The binder covered a patch of loops and strands, with a bit of helix at one edge, on a Streptomyces protein of peptidase inhibitor family I36 (possibly a single domain of it). An acidic loop lay there alongside a more hydrophobic, aromatic surface. All structures were computed, and every change in binding reflects a model's judgment of the interface rather than a measurement.

Target: MAGPATADSSGASAAECPPGGSLCLYEGTDFTGERFTVSSLGPGGVCVSLVDHGWGDRARSAINTHSGHAAMFLNDDCLGGPYQVPGNSSLADFGSFVPKSVWVPAD

Starting nanobody: QVQLQESGGGTVQPGGSLKLSCSAAPEFTLSRYHVGWFRQAPGQEREFVAGISVRGSSTYYADSVKGRFTISRDNAMNAVYLQMNSVKAEDTAVYYCAAAYPFSGIGDESYYPYWGQGTQVTVSS

Backbone model:
């Protein structure tokens, strides 16, 4: 049975964040390095643990191709924050913020 | 359109116990939300009682119920519960369950766009 979200670690390419409903987290600043991609499966937004996927200390930049905002959190249970990534925008450098979970909207 | 439904309310004597349940319509996946219990006595503002984080790792309680009430969730059953022990007359109220997006928070009723209809709890001797 498929869960409420997809989460995928794939090869590094800033140009390949899927359009129309993905939050792409990158291991390096400026959208470099490995990519971890989060989308909601189904009609609602979803909280996804980065820790459960081995990404609890890895994300440093993000691209959000959802039309709505996504949110990043300091703790694994979508607590601590939020640090938002506006719809159809990007954050090239998280600075000292190291997310452990994210929330993504449905698109 | 009602997406959340409380059950388990009723009359209980002081010092007794009662378990409230919050369930959701099949299309409403409760495990996507933080869940809170609130209560409102006649003539009073609605107040936060207890909350549980979206994945269940953290629980929160109003000072007036700490040590007596326990919130829990069973994501497989699409449900959240409030176990009320050592109840007091001051616990008499309509109890509401509510669901909030994780980006909002837990302890303030303004965070909660989704609410049940409420269930009455009456503590009387």
């Amino acid at each position: 049975m498929a869960g409420p979200a997809t989460a995928d670690s794939s090869g590094a390419s800033a140009a390949e964040c899927p359009p129309g409903g993905s939050l792409c987290l990158y291991e390096g600043t400026d959208f470099t390095g490995e990519r971890f991609t989060v989308s909601s499966l189904g009609p609602g937004g979803v909280c996804v643990s980065l820790v459960d996927h081995g990404w609890g200390d890895r994300a440093r930049s993000a691209i959000n191709t959802h039309s709505g905002h996504a949110a990043m959190f300091l703790n694994d249970d979508c607590l601590g924050g939020p640090y938002q990534v506006p719809g159809n925008s990007s954050l090239a450098d998280f600075g000292s913020f190291v997310p452990k979970s994210v929330w993504v909207p449905a698109d | 359109q009602v997406q959340l439904q409380e059950s388990g309310g009723g009359t209980v004597q002081p010092g007794g116990s009662l378990k409230l349940s919050c369930s959701a319509a099949p299309e409403f996946t409760l495990s996507r939300y933080h869940v809170g219990w609130f209560r409102q006595a006649p003539g009073q503002e609605r107040e936060f009682v207890a909350g549980i984080s979206v994945r269940g790792s953290s629980t929160y309680y109003a000072d007036s119920v700490k040590g007596r009430f326990t919130i829990s969730r069973d994501n497989a059953m699409n449900a959240v519960y409030l176990q009320m022990n050592s109840v007091k007359a001051e616990d008499t109220a309509v109890y509401y369950c509510a669901a909030a997006y994780p980006f909002s928070g837990i302890g303030d009723e303004s965070y909660y766009p989704y609410w049940g209809q409420g269930t009455q709890v009456t503590v009387s001797s």

Numbering ran sequentially along each chain, not by an antibody scheme. At the start, the binder's CDR2 gathered around target D77, CDR1 touched target G44, G45 and L79, and CDR3 rested against target H69, C78, P82 and W103.

## Design 1

Binding was evaluated for V54→T + F103→H, which was predicted to hurt it badly. Binder V54 had packed against target C47 and D77, and binder F103 against target H69, P82 and W103. Both became more polar, and the model could no longer place the binder reliably. Neither mutation could be blamed alone.

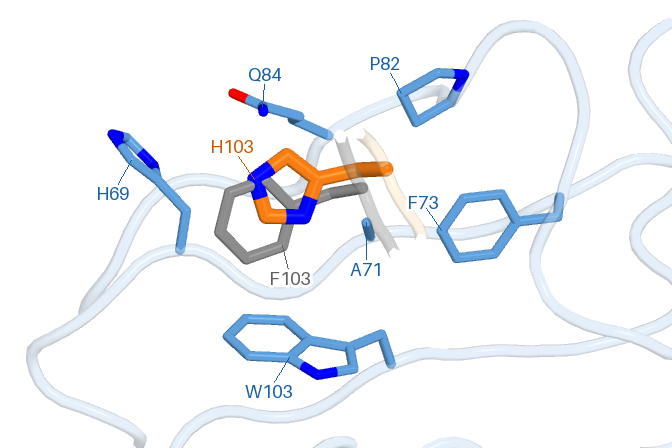
F103→H near target H69, P82 and W103, with the old side chain gray, the new one orange and target residues blue. The close-ups each come from a single predicted structure, whose polar contacts are dashed; the discussion ignores those that don't recur across predictions.

## Design 2

H34→L was a predicted regression from the current lead, still the starting nanobody. This CDR1 histidine had leaned on target L79. Leucine might seem a natural partner there, but the pose became uncertain, suggesting that the ring's shape or polarity mattered.

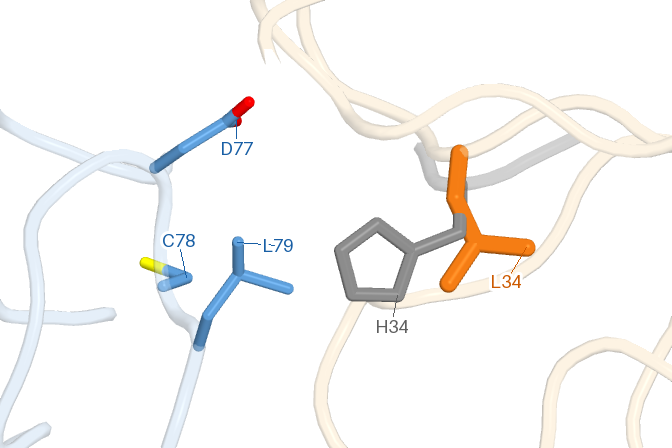
H34→L beside target D77, C78 and L79.

## Design 3

With R32→Y + V54→L + Y60→W, the binder may well bind far less avidly, according to the model. Binder R32 had hydrogen-bonded to the backbone of target G44 and G45, while Y60 only grazed target L79. No dependable pose emerged. Losing arginine's donors or crowding position 54 could each have contributed.

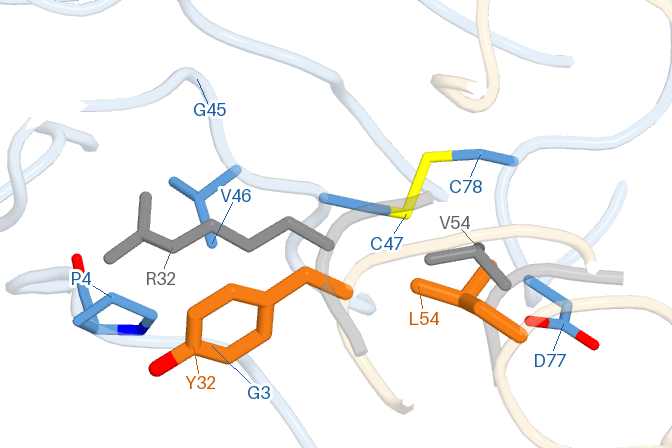
R32→Y + V54→L near target G45, V46, C47 and D77.

## Design 4

The S57→R variant showed improved predicted binding. The CDR2 serine had contacted only target D77. Arginine gave up the side-chain hydrogen bond but kept the backbone one, and reached target D52 and D76 to form salt bridges. A long, positive side chain apparently suited this acidic cluster. Binder H34 also gained packing on target C78, while V54 lost its backbone bond to D77. This became the current lead.

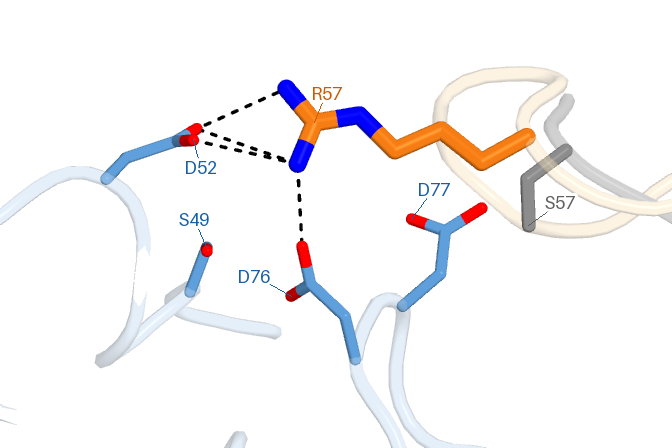
S57→R among target S49, D52, D76 and D77.

## Design 5

The predicted effect of H34→N + S58→N on binding was strongly detrimental. In the current lead, binder H34 packed on target C78 and hydrogen-bonded to its backbone, whereas S58 merely brushed D77 and L79. The complex could not be modelled with confidence. Asparagine is polar but lacks histidine's ring, a possible cause that the second mutation left unproven.

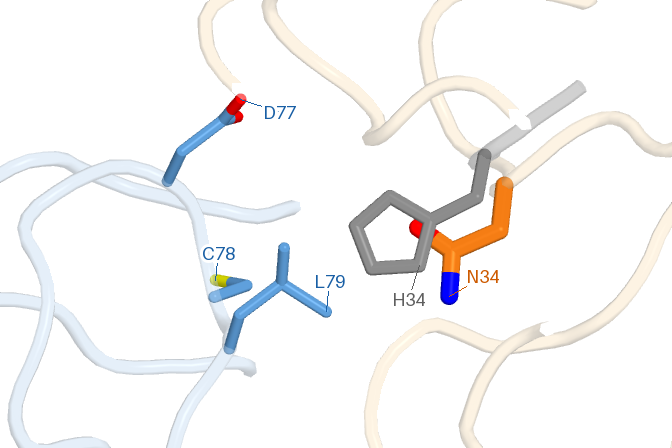
H34→N beside target D77, C78 and L79.

## Design 6

Binding was evaluated for I106→P, and the prediction fell sharply. Binder I106 had scarcely touched target L79, so its contacts did not explain why the pose became unreliable. Proline restricts the backbone and may have reshaped CDR3.

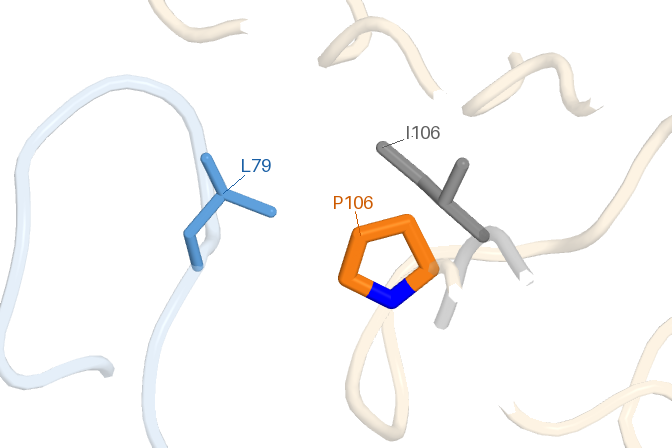
I106→P near target L79.

## Design 7

R55→Y + Y60→D + P102→L was modelled as a large step back from the current lead. Binder R55 had formed salt bridges with target D76 and D77, and P102 had nestled against target C47, C78 and W103. No convincing arrangement remained. Removing a positive charge and adding a negative one plausibly disfavored the acidic loop, though replacing proline could also have mattered.

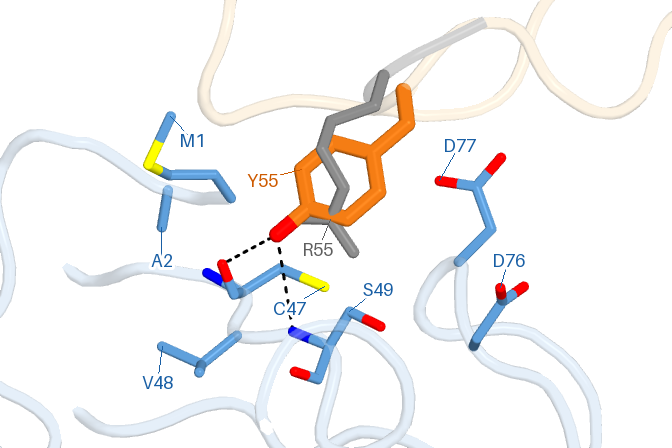
R55→Y near target C47, S49, D76 and D77.

## Design 8

With R32→N + V54→G + S110→D, the binder would be expected to bind much less avidly. Its placement became uncertain. Asparagine may have been too short to reach target G44 and G45, and glycine removed the side chain that lay against target C47 and D77. Binder S110 had made no consistent contact.

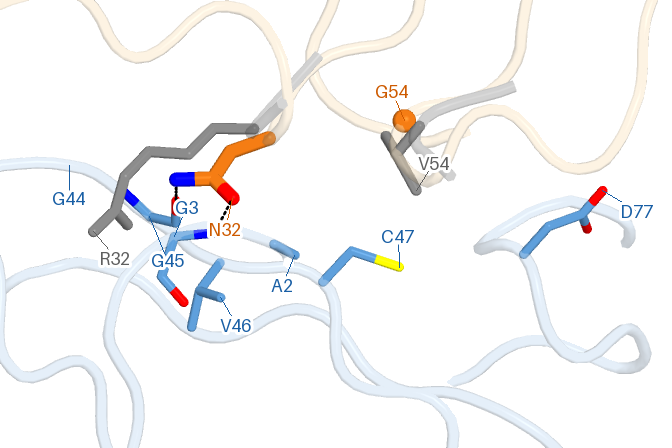
R32→N + V54→G near target G44, G45, C47 and D77.

## Design 9

The R55→I variant showed reduced predicted binding. Isoleucine kept the backbone hydrogen bond to target D77 and packed on C47 and D77, but the salt bridges to D76 and D77 were gone. Binder F103 also lost touch with target P82. Hydrophobic packing seemed a poor substitute for a positive charge beside these aspartates.

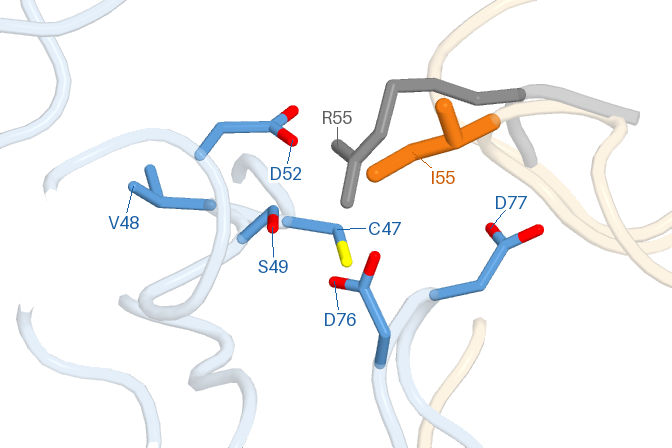
R55→I near target C47, S49, D76 and D77.

## Design 10

The computed effect of T29→S + V54→T + R55→K on binding was favorable. Threonine hydrogen-bonded to target D77 through both side chain and backbone, where valine had only packed. Lysine gave up arginine's salt bridges but stayed positive, kept the backbone bond to D77 and bonded to the backbone of target C47. Binder position 29 made no lasting contact before or after. The new hydrogen bonds probably helped, though credit could not be divided. All three mutations entered the current lead.

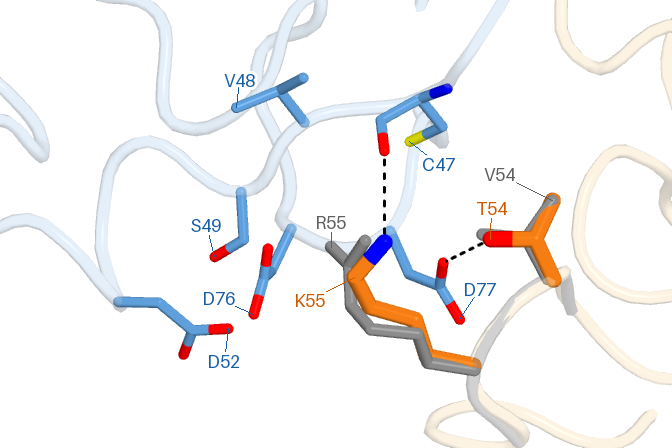
R55→K + V54→T near target C47, S49, D76 and D77.

## Design 11

Binding was evaluated for R57→L + F103→L, which hurt it severely in the prediction. Leucine could reproduce neither binder R57's salt bridges to target D52 and D76 nor its hydrogen bond to S49. At binder 103, it removed the ring facing target H69, P82 and W103. Either loss might explain why no trustworthy pose was found.

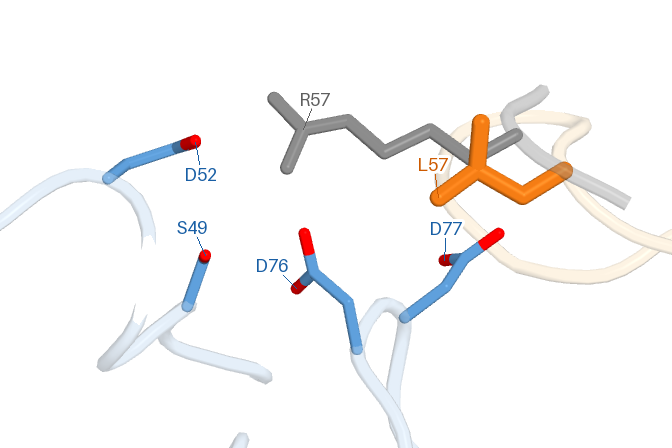
R57→L among target S49, D52, D76 and D77.

## Design 12

S58→G + F103→Y was a predicted improvement on the current lead. Tyrosine packed against target H69, P82 and W103 just as phenylalanine had, and glycine only skimmed target D77 and L79. The contacts did not account for the gain, which might have come from a subtler ring fit or a more flexible CDR2. Both mutations were carried forward.

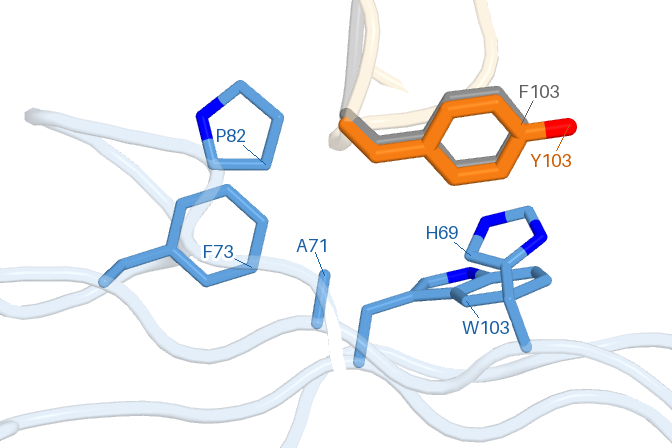
F103→Y against target H69, F73, P82 and W103.

## Design 13

With R32→L + Y60→M + Y103→K, the modelled binder may well hold the target far less avidly. Leucine packed on target V46 but lost arginine's hydrogen bonds to S40, G44 and G45. Methionine let go of target L79, on which Y60 had come to rest. Lysine kept only target W103 among the ring's partners. New packing by binder P102 on target C47 and by I106 on L79 evidently did not compensate.

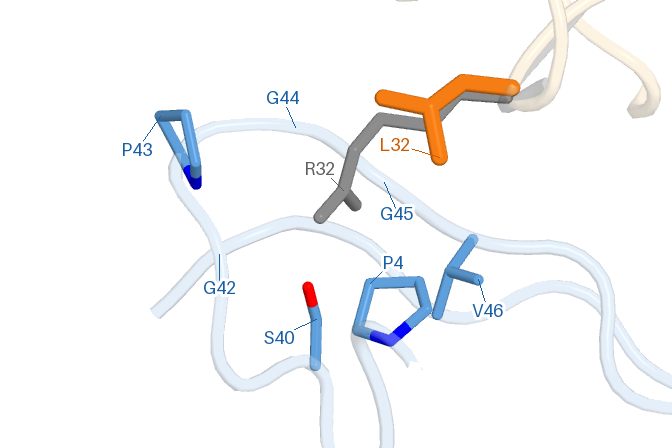
R32→L near target S40, G44, G45 and V46.

## Design 14

The T54→V + Y103→F variant showed weaker computed binding. Restoring these starting residues cost binder position 54 its hydrogen bonds to target D77, and position 103 its contact with target H69. Binder K55 also lost its bond to the C47 backbone. This supported threonine and tyrosine as a pair, without separating their contributions.

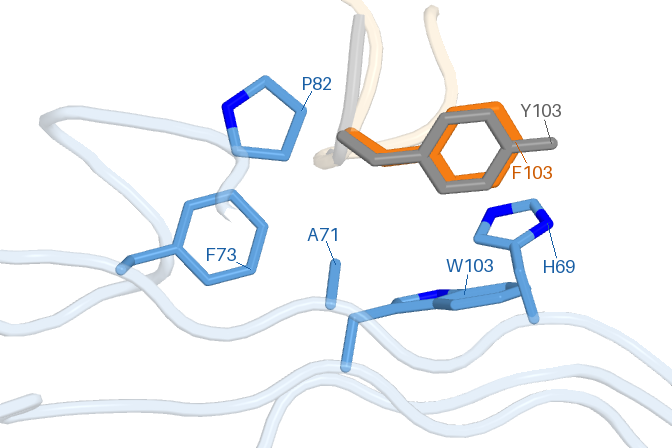
Y103→F against target H69, F73, P82 and W103.

## Design 15

The effect of S53→L + P102→V on binding was predicted to be very unfavorable. Binder S53 had hydrogen-bonded to target D77, which leucine's side chain cannot do, and P102 had packed on target C78 and W103 while presumably stiffening CDR3. The model settled on no clear pose, and either mutation could have been responsible.

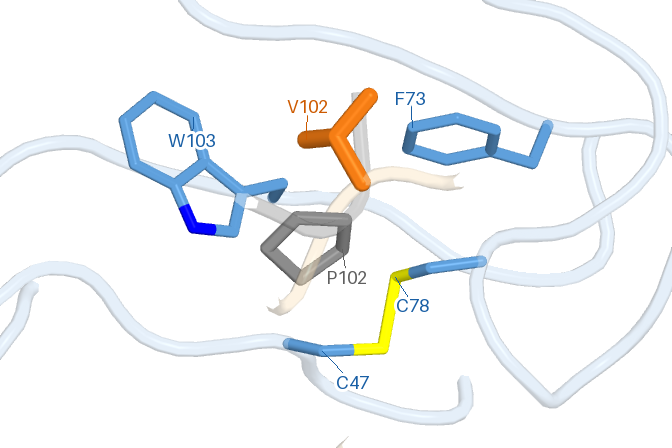
P102→V near target C47, F73, C78 and W103.

## Design 16

Binding was evaluated for R57→N, which was predicted to weaken it greatly. The binder no longer docked convincingly. Short and neutral, asparagine could not replace the salt bridges to target D52 and D76. Charge and reach probably both counted, although the starting serine had supported a pose without either.

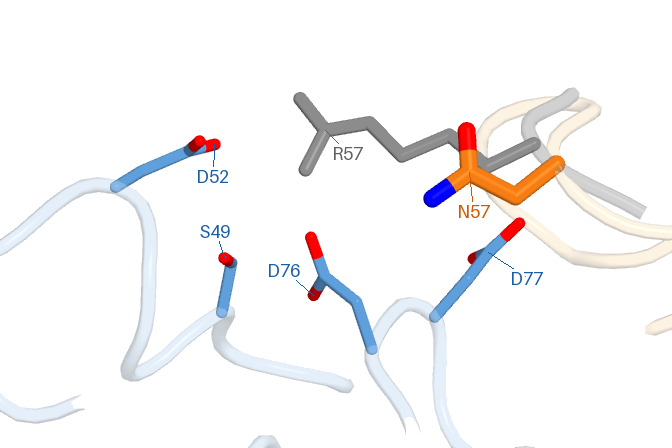
R57→N among target S49, D52, D76 and D77.

## What the predictions favor

Design 12 was the best overall, with a confidently modelled interface and far better predicted binding than the start. It carried T29→S + V54→T + R55→K + S57→R + S58→G + F103→Y.

Final nanobody: QVQLQESGGGTVQPGGSLKLSCSAAPEFSLSRYHVGWFRQAPGQEREFVAGISTKGRGTYYADSVKGRFTISRDNAMNAVYLQMNSVKAEDTAVYYCAAAYPYSGIGDESYYPYWGQGTQVTVSS

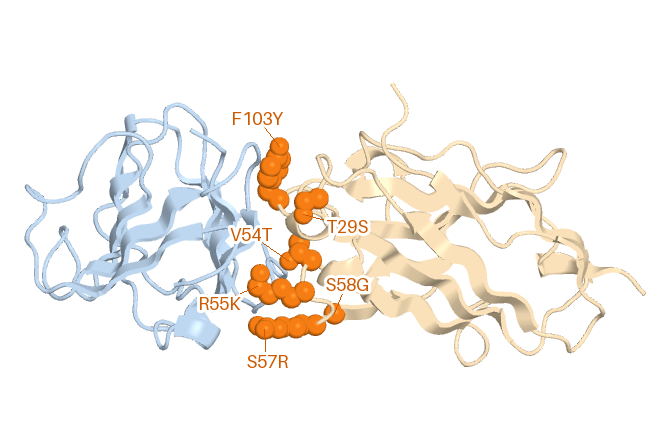
The final complex, with the target pale blue, the binder pale orange and side chains that differ from the start as orange spheres.

The predictions favored a CDR2 that surrounded target D77 with hydrogen bonds, from the small hydroxyl side chains of binder S53 and T54 and the backbone of positions 54 to 57. They favored positive residues next to these: lysine or arginine at 55 and, most clearly, arginine at 57, reaching target D52 and D76.

In CDR1, the preferred residues were R32, donating hydrogen bonds to the target's glycine loop, and H34, against target C78. Binder Y60 covered target L79. In CDR3, compact P102 and an aromatic ring at 103, tyrosine in the best design, covered target C78, H69, P82 and W103. Several of these preferences rested only on combined mutations.

Single mutations argued against leucine at binder 34, isoleucine at 55, asparagine at 57 and proline at 106. More broadly, the predictions discouraged trading polar contacts for hydrophobic bulk, or removing positive charge near the target's aspartates.